An asparagine at the end of a helix is the hub of this site on the putative redox-active protein (C_GCAxxG_C_C), and the binder, a nanobody, reaches it with both CDR1 and CDR3. All the structures and outcomes described here are predictions from a model, and none has been checked by experiment.

Target sequence: MGNDVKQAQDYFRNGLYCSQAVLMTFCERYGLDKDTAFKISCGLNSGARCADICGAASGAILVIGLKHGGSKEICNAKTEEFLRSFKDKTSGILCRDILGCDISTEEGRDKAKREGLFGTVCVSAVAGAAKALDELGY

Starting nanobody sequence: EVQLVESGGGLVQPGGSLRLSCVGSGRTFVILTVGWYRQAPGQEPEFLARITFTGETKYADSVKGRFTISRDLAKSTVYLQMDYLKPEDTAVYYCNAVSPNGLNEAWGQGTQVTVSS

Backbone model:
């Protein structure tokens, strides 16, 4: 296990959103200060607030953009490579699929809280994103 | 995990100044809200000031205008600048760090400040 996985999990467990936890772990390597990383990734939580793409994956995509965003072709390829690895680790890409409920609704969020999904499934998704980034050389 | 060490206390004359330091360690220190409290013998702890990771501050009315909290992220240090000190500022000063979700909290061991002629 790399230090990056534990760092991202620790950020998430201490109250950062999954998107913030992943981006902040890697951001300074690619010239982005942590204060800015914290702010720009905030709204990507909970599948961009609509239970869409997992916030941990969104955070990782921002990391990929920091490294490869100067080339559309390279960035697209690296993003797709990451998403294949992430899907293997988490068995999904969308927040609602990974959690099995739609946390953009009050009912879905209450279910996730009742079943402890943020502390289990979402922690694993944060770990999966960080681990995928490590394995791919970030 | 997170550990906090205060320093900078001591004896100072009324009207003087002192700067306290709180050095933090640990993987998550950077995201914690760090604050200062003080406690005189036989009294309840008193909140003084706090600063978030993004630099937002809050002060108790009792010290507003005299105390300034700041942080140096590169040094993992939070400071409390105390000006125009009075004998009633005499206390043990503690730094405290709380995670954004409020579930994780750390305290330093304290540093004595004595304001006396």
């Amino acid at each position: 296990m790399g230090n990056d996985v534990k760092q991202a999990q620790d950020y998430f467990r201490n109250g950062l959103y999954c998107s913030q936890a992943v981006l902040m772990t890697f951001c300074e390597r690619y010239g982005l200060d942590k204060d800015t990383a914290f702010k720009i990734s905030c709204g990507l939580n909970s599948g961009a607030r609509c239970a869409d793409i997992c916030g941990a994956a969104s955070g990782a995509i921002l990391v990929i953009g920091l490294k490869h965003g100067g080339s559309k072709e390279i960035c697209n390829a690296k993003t797709e490579e990451f998403l294949r690895s992430f899907k293997d680790k988490t068995s999904g890409i969308l927040c609602r699929d990974i959690l099995g409920c739609d946390i953009s609704t009050e009912e879905g969020r209450d279910k996730a809280k009742r079943e402890g999904l943020f502390g289990t499934v979402c922690v694993s998704a944060v770990a999966g994103a960080a681990k995928a980034l490590d394995e791919l050389g970030y | 995990e997170v550990q906090l060490v205060e320093s900078g206390g001591g004896l100072v004359q009324p009207g003087g100044s002192l700067r306290l330091s709180c050095v933090g360690s640990g993987r998550t220190f950077v995201i914690l809200t760090v604050g200062w409290y003080r406690q005189a013998p036989g009294q309840e702890p008193e909140f003084l000031a706090r600063i978030t990771f993004t630099g937002e501050t809050k002060y108790a009315d009792s010290v507003k205008g005299r105390f300034t909290i700041s942080r140096d992220l590169a040094k993992s240090t939070v400071y409390l600048q105390m000006d125009y000190l009075k004998p009633e500022d005499t206390a043990v000063y503690y730094c405290n760090a709380v995670s954004p979700n409020g579930l994780n909290e750390a305290w330093g061991q304290g540093t004595q400040v004595t304001v006396s002629s």

Residues are numbered sequentially along each chain, not by an antibody scheme. The target's asparagine is Asn14, and its helix also presents Lys6, Gln7, Asp10, Tyr11 and Arg13. Gly15 and Leu16 follow in a loop, while Met24, Lys34, Asp35 and Phe38 form a helical patch that faces the binder's CDR2. Each mutant carries a substitution in the nanobody and is compared with the parent, meaning the best design so far.

Does Pro100→Phe compromise binding? Yes, predicted binding is severely compromised. In the parent, this CDR3 proline rests against the target's Gly15, whereas the mutant cannot be placed on the target with confidence. Glycine lets a partner come right up to the backbone, and a compact proline that also stiffens its own loop plausibly suits that spot better than a projecting aromatic ring.

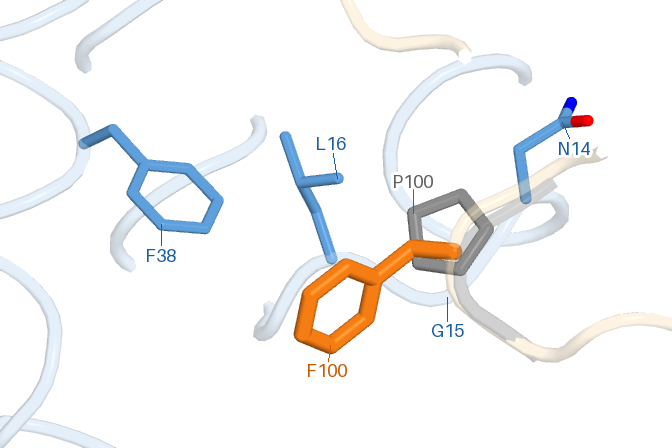
Pro100→Phe is shown with the old side chain in gray, the new one in orange, and target residues Asn14, Gly15, Leu16 and Phe38 in blue. In every panel, a dashed line is a polar contact in that particular model; the discussion ignores those that don't recur across predictions.

Would you agree or disagree that the Val30→Phe mutant binds better than the parent? Disagree; it is predicted to bind worse. Val30, in CDR1, lies against the target's Tyr11. Two aromatic rings can pack well together, but no reliable binding arrangement emerges with phenylalanine here. Extra hydrophobic bulk does not seem to be what this position needs.

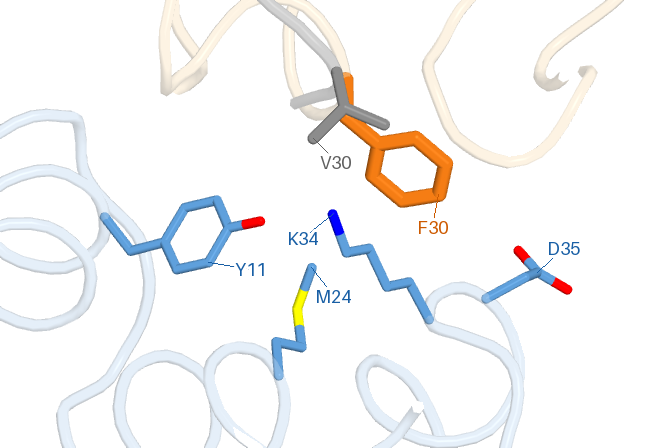
Val30→Phe is shown near the target's Tyr11, Met24, Lys34 and Asp35.

How does Phe53→Tyr change affinity for the target? The prediction is a steep drop. The parent's Phe53, in CDR2, nestles among the target's Met24, Lys34, Asp35 and Phe38, and with tyrosine the model loses confidence in where the nanobody sits. The only addition is a hydroxyl, which may crowd the patch or shed its water without finding a hydrogen-bond partner.

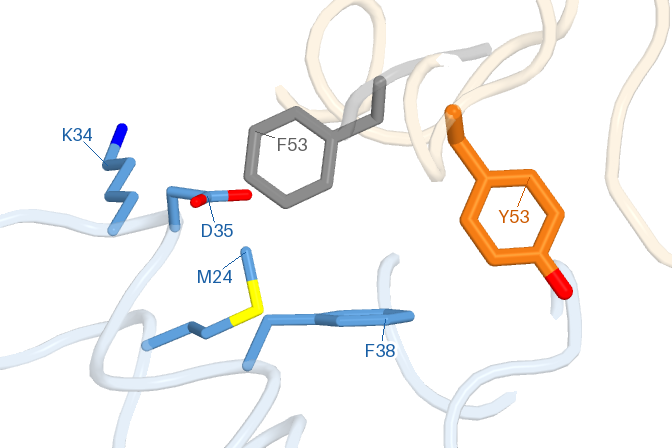
Phe53→Tyr appears with target residues Met24, Lys34, Asp35 and Phe38.

Does Ser99→Gly hurt or help binding? It hurts, and by a wide predicted margin. Ser99 in CDR3 touches the target's Asn14, and the glycine mutant has no dependable docked position. Glycine removes the side chain and frees the backbone, so either lost packing or a floppier loop could be responsible.

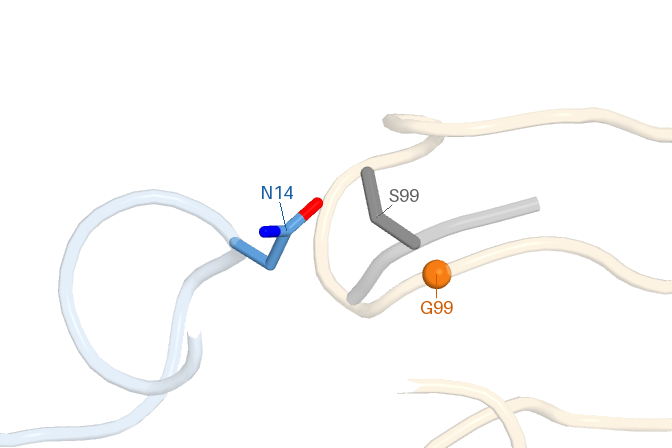
Ser99→Gly is drawn beside the target's Asn14.

Can you tell whether Ile31→Val compromises binding? It does, badly, according to the model. Ile31 in CDR1 makes hydrophobic contact with the target's Tyr11 and Leu16. Valine keeps the branching and is only one carbon smaller, yet it yields no convincing complex. Isoleucine's extra reach may be needed to fill the space between those target side chains.

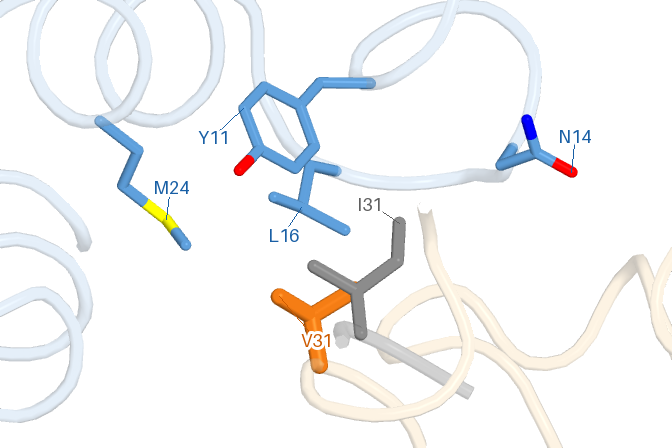
Ile31→Val is shown among the target's Tyr11, Asn14, Leu16 and Met24.

Suppose someone calls the Ile31→Arg mutant a better binder than the parent: do you agree? Disagree; its computed binding is far worse. Where isoleucine meets the target's Tyr11 and Leu16, arginine brings a long, charged side chain, and the nanobody's placement again becomes uncertain. Together with the valine result, this suggests that the position depends on both size and nonpolar character. The starting design is still the parent.

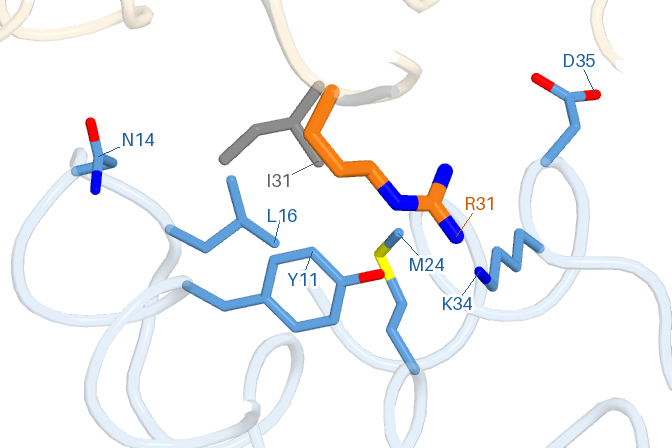
Ile31→Arg is overlaid on the parent's pose, with target residues Tyr11, Asn14, Leu16, Met24, Lys34 and Asp35.

What does Val30→Asp do to affinity? It is predicted to raise it. Valine offers only packing against the target's Tyr11. Aspartate keeps that contact, adds a hydrogen bond to the tyrosine, and forms a salt bridge with the target's Lys34. A hydroxyl and a positive amine are natural partners for a carboxylate, which probably explains the gain.

Other contacts shift too. The binder's Thr54 moves from the target's Phe38 to Asp35, its Phe53 loses touch with the target's Lys34, and its Asn101 gains a hydrogen bond to the backbone of the target's Asn14. This mutant becomes the parent.

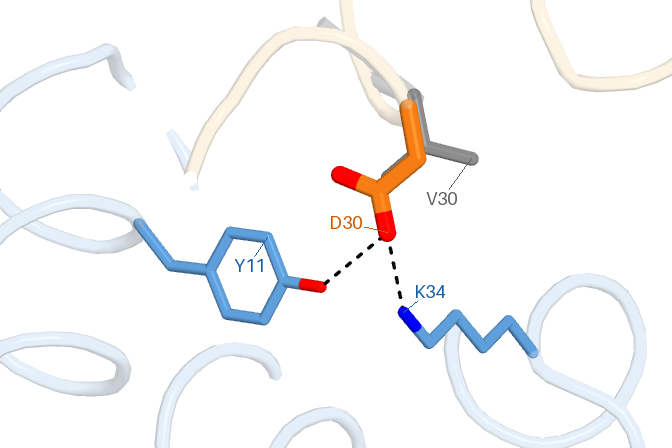
Val30→Asp is drawn with the target's Tyr11 and Lys34.

Would you say Leu32→Tyr hurts or helps binding? It helps, in the model. Leucine at this CDR1 position has no steady contact with the target, while tyrosine lies against the target's Asn14 and hydrogen-bonds to it. A longer side chain with a polar tip seems well suited to reaching that residue. Packing is also gained between the binder's Arg27, Thr28 and Pro100 and the target's Asp10, Tyr11 and Gly15, respectively, so better seating of the loops may contribute. Tyr32 is carried forward with Asp30.

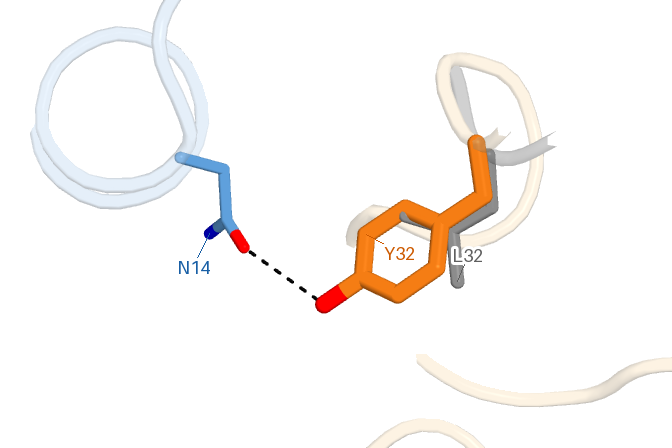
Leu32→Tyr appears next to the target's Asn14.

Is binding compromised by Asn101→His? Yes, it is predicted to weaken. Asn101 in CDR3 hydrogen-bonds to the backbone of the target's Arg13, shares a backbone-to-backbone hydrogen bond with Asn14, and fits against Asn14 and Gly15. Histidine retains only the Gly15 contact, and the binder's Tyr32 also stops packing against Asn14. Although histidine can form hydrogen bonds, its ring apparently cannot reproduce the small amide's fit at the end of the helix.

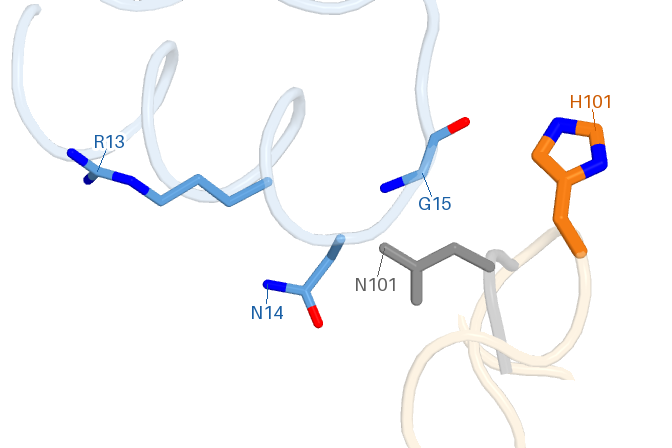
Asn101→His is shown with target residues Arg13, Asn14 and Gly15.

Do you agree or disagree that the Thr28→Arg mutant outdoes the parent as a binder? Disagree; it is expected to bind far worse. Thr28 in CDR1 tucks against the target's Asp10, Tyr11 and Asn14. Arginine could in principle pair with that aspartate, but the mutant gives no trustworthy bound structure. A position so close to the helix may have no room for it.

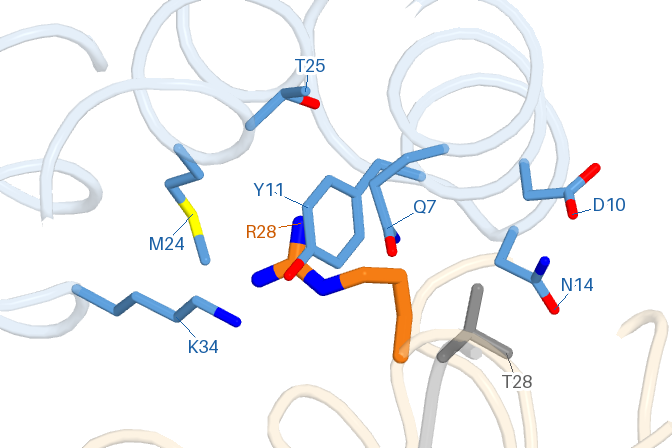
Thr28→Arg is overlaid on the parent's pose, with target residues including Gln7, Asp10, Tyr11 and Asn14.

How does Phe53→Tyr change affinity now that the parent carries Val30→Asp/Leu32→Tyr? Predicted affinity falls. This time the mutant can be placed on the target: phenylalanine contacts the target's Met24, Lys34 and Phe38, but tyrosine keeps only Phe38. The binder's Pro100 also loses contact with the target's Gly15. Tyrosine is thus disfavored in both backgrounds, consistent with a hydroxyl that keeps the ring from settling into the patch.

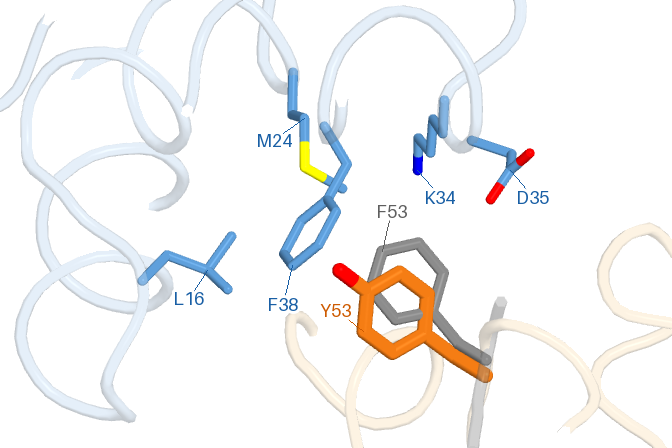
Phe53→Tyr is drawn among the target's Leu16, Met24, Lys34, Asp35 and Phe38.

Does Arg27→Asn hurt or help the nanobody's binding? It is predicted to help. Arg27 in CDR1 lies along the target's Lys6, Gln7 and Asp10, with a backbone hydrogen bond to Gln7 and a salt bridge to Asp10. Asparagine preserves the backbone bond and the packing with Gln7 and Asp10, trades the salt bridge for a hydrogen bond, and no longer touches Lys6.

Arginine's attraction to the aspartate may be offset by repulsion from the lysine, whereas a neutral amide can engage one without repelling the other. A shorter side chain also gives up less freedom on binding. Asn27 joins Asp30 and Tyr32 in the parent.

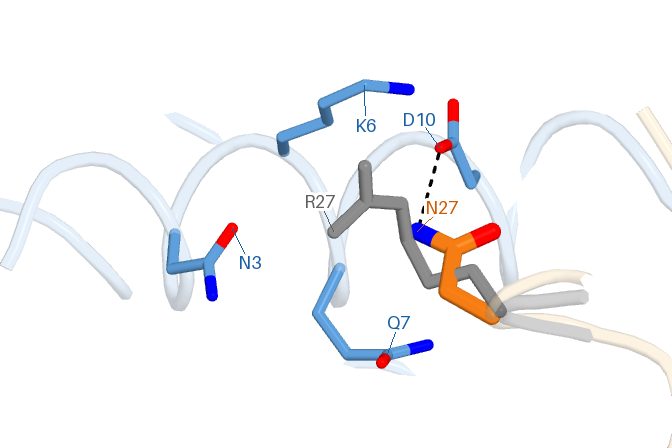
Arg27→Asn appears with the target's Asn3, Lys6, Gln7 and Asp10.

Will Thr28→Val compromise binding? Yes, the computed loss is large. Valine has nearly the same shape as the threonine that sits against the target's Asp10, Tyr11 and Asn14, yet the model finds no secure placement for the mutant. A methyl in place of the hydroxyl may suit these polar surroundings poorly. Threonine shows no hydrogen bond to the target, however, so the contacts do not fully explain the result.

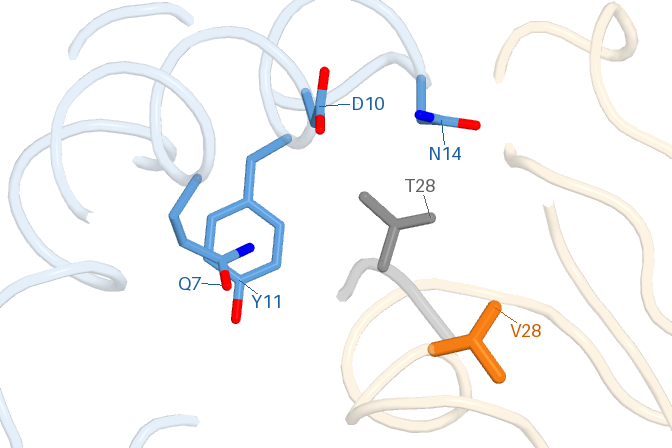
Thr28→Val is overlaid on the parent's pose beside target residues Gln7, Asp10, Tyr11 and Asn14.

Would you accept or reject the claim that the Phe53→Asp mutant binds better than the parent? Reject it; modelled binding is much worse. Phenylalanine spreads across the target's Met24, Lys34, Asp35 and Phe38, and no credible complex is found with aspartate. Although the lysine offers an opposite charge, the substitution removes the ring and would put a carboxylate near the target's Asp35 and its nonpolar neighbors, all likely to be costly.

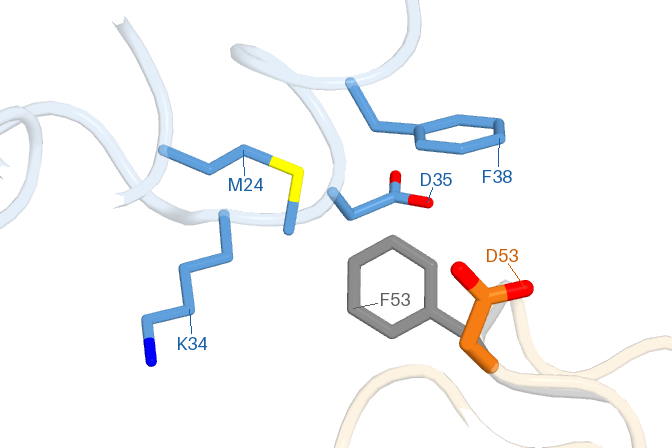
Phe53→Asp is overlaid on the parent's pose with the target's Met24, Lys34, Asp35 and Phe38.

What happens to affinity with Asp30→Met? It is expected to drop. Aspartate packs against and hydrogen-bonds to the target's Tyr11 while pairing with the charge of Lys34. Methionine merely leans on the lysine. Alongside the valine and phenylalanine results, this supports the idea that polar partnerships matter more than hydrophobic surface at this position, and Asp30 stays.

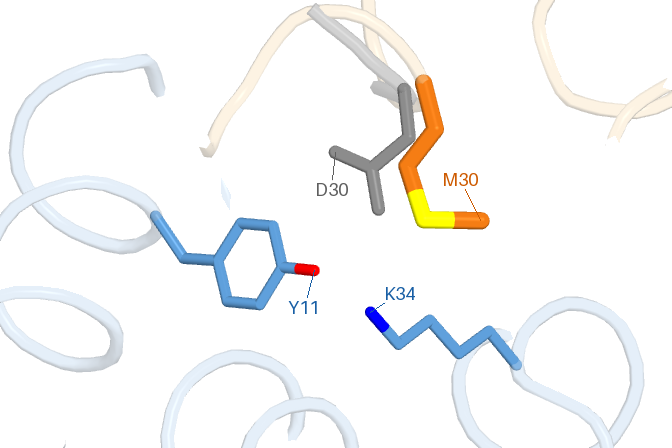
Asp30→Met is shown beside the target's Tyr11 and Lys34.

The best design overall is Arg27→Asn/Val30→Asp/Leu32→Tyr, with all its substitutions in CDR1. It is predicted to bind far better than the starting nanobody, though confidence in its modelled interface is only moderate.

Final nanobody sequence: EVQLVESGGGLVQPGGSLRLSCVGSGNTFDIYTVGWYRQAPGQEPEFLARITFTGETKYADSVKGRFTISRDLAKSTVYLQMDYLKPEDTAVYYCNAVSPNGLNEAWGQGTQVTVSS

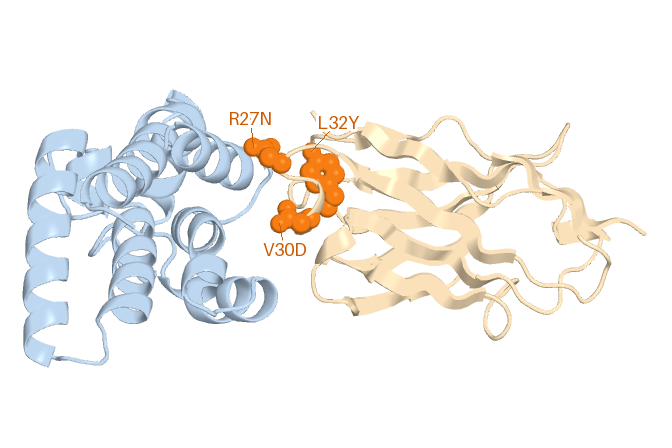
The whole final complex is shown with the target in pale blue, the binder in pale orange, and the side chains that differ from the start as orange spheres.

Against this target, the predictions favor a CDR1 that meets polar groups with polar groups: a neutral amide at binder position 27 for the target's Gln7 and Asp10, a carboxylate at 30 for Tyr11 and Lys34, and a tyrosine at 32 for Asn14. They also favor keeping the binder's compact Thr28, Ser99, Pro100 and Asn101 around the target's Asn14 and Gly15. Nonpolar packing is best supplied by the binder's Ile31, against the target's Tyr11 and Leu16, and by its Phe53, against Met24 and Phe38.

The predictions disfavor bulkier replacements at binder positions 28, 100 and 101, hydrophobic side chains at 30, arginine at 31, aspartate at 53 and glycine at 99. Even the conservative Thr28→Val, Ile31→Val and Phe53→Tyr lower predicted binding. The favored approach is to preserve those close fits and add polar contacts where the target has a partner within reach.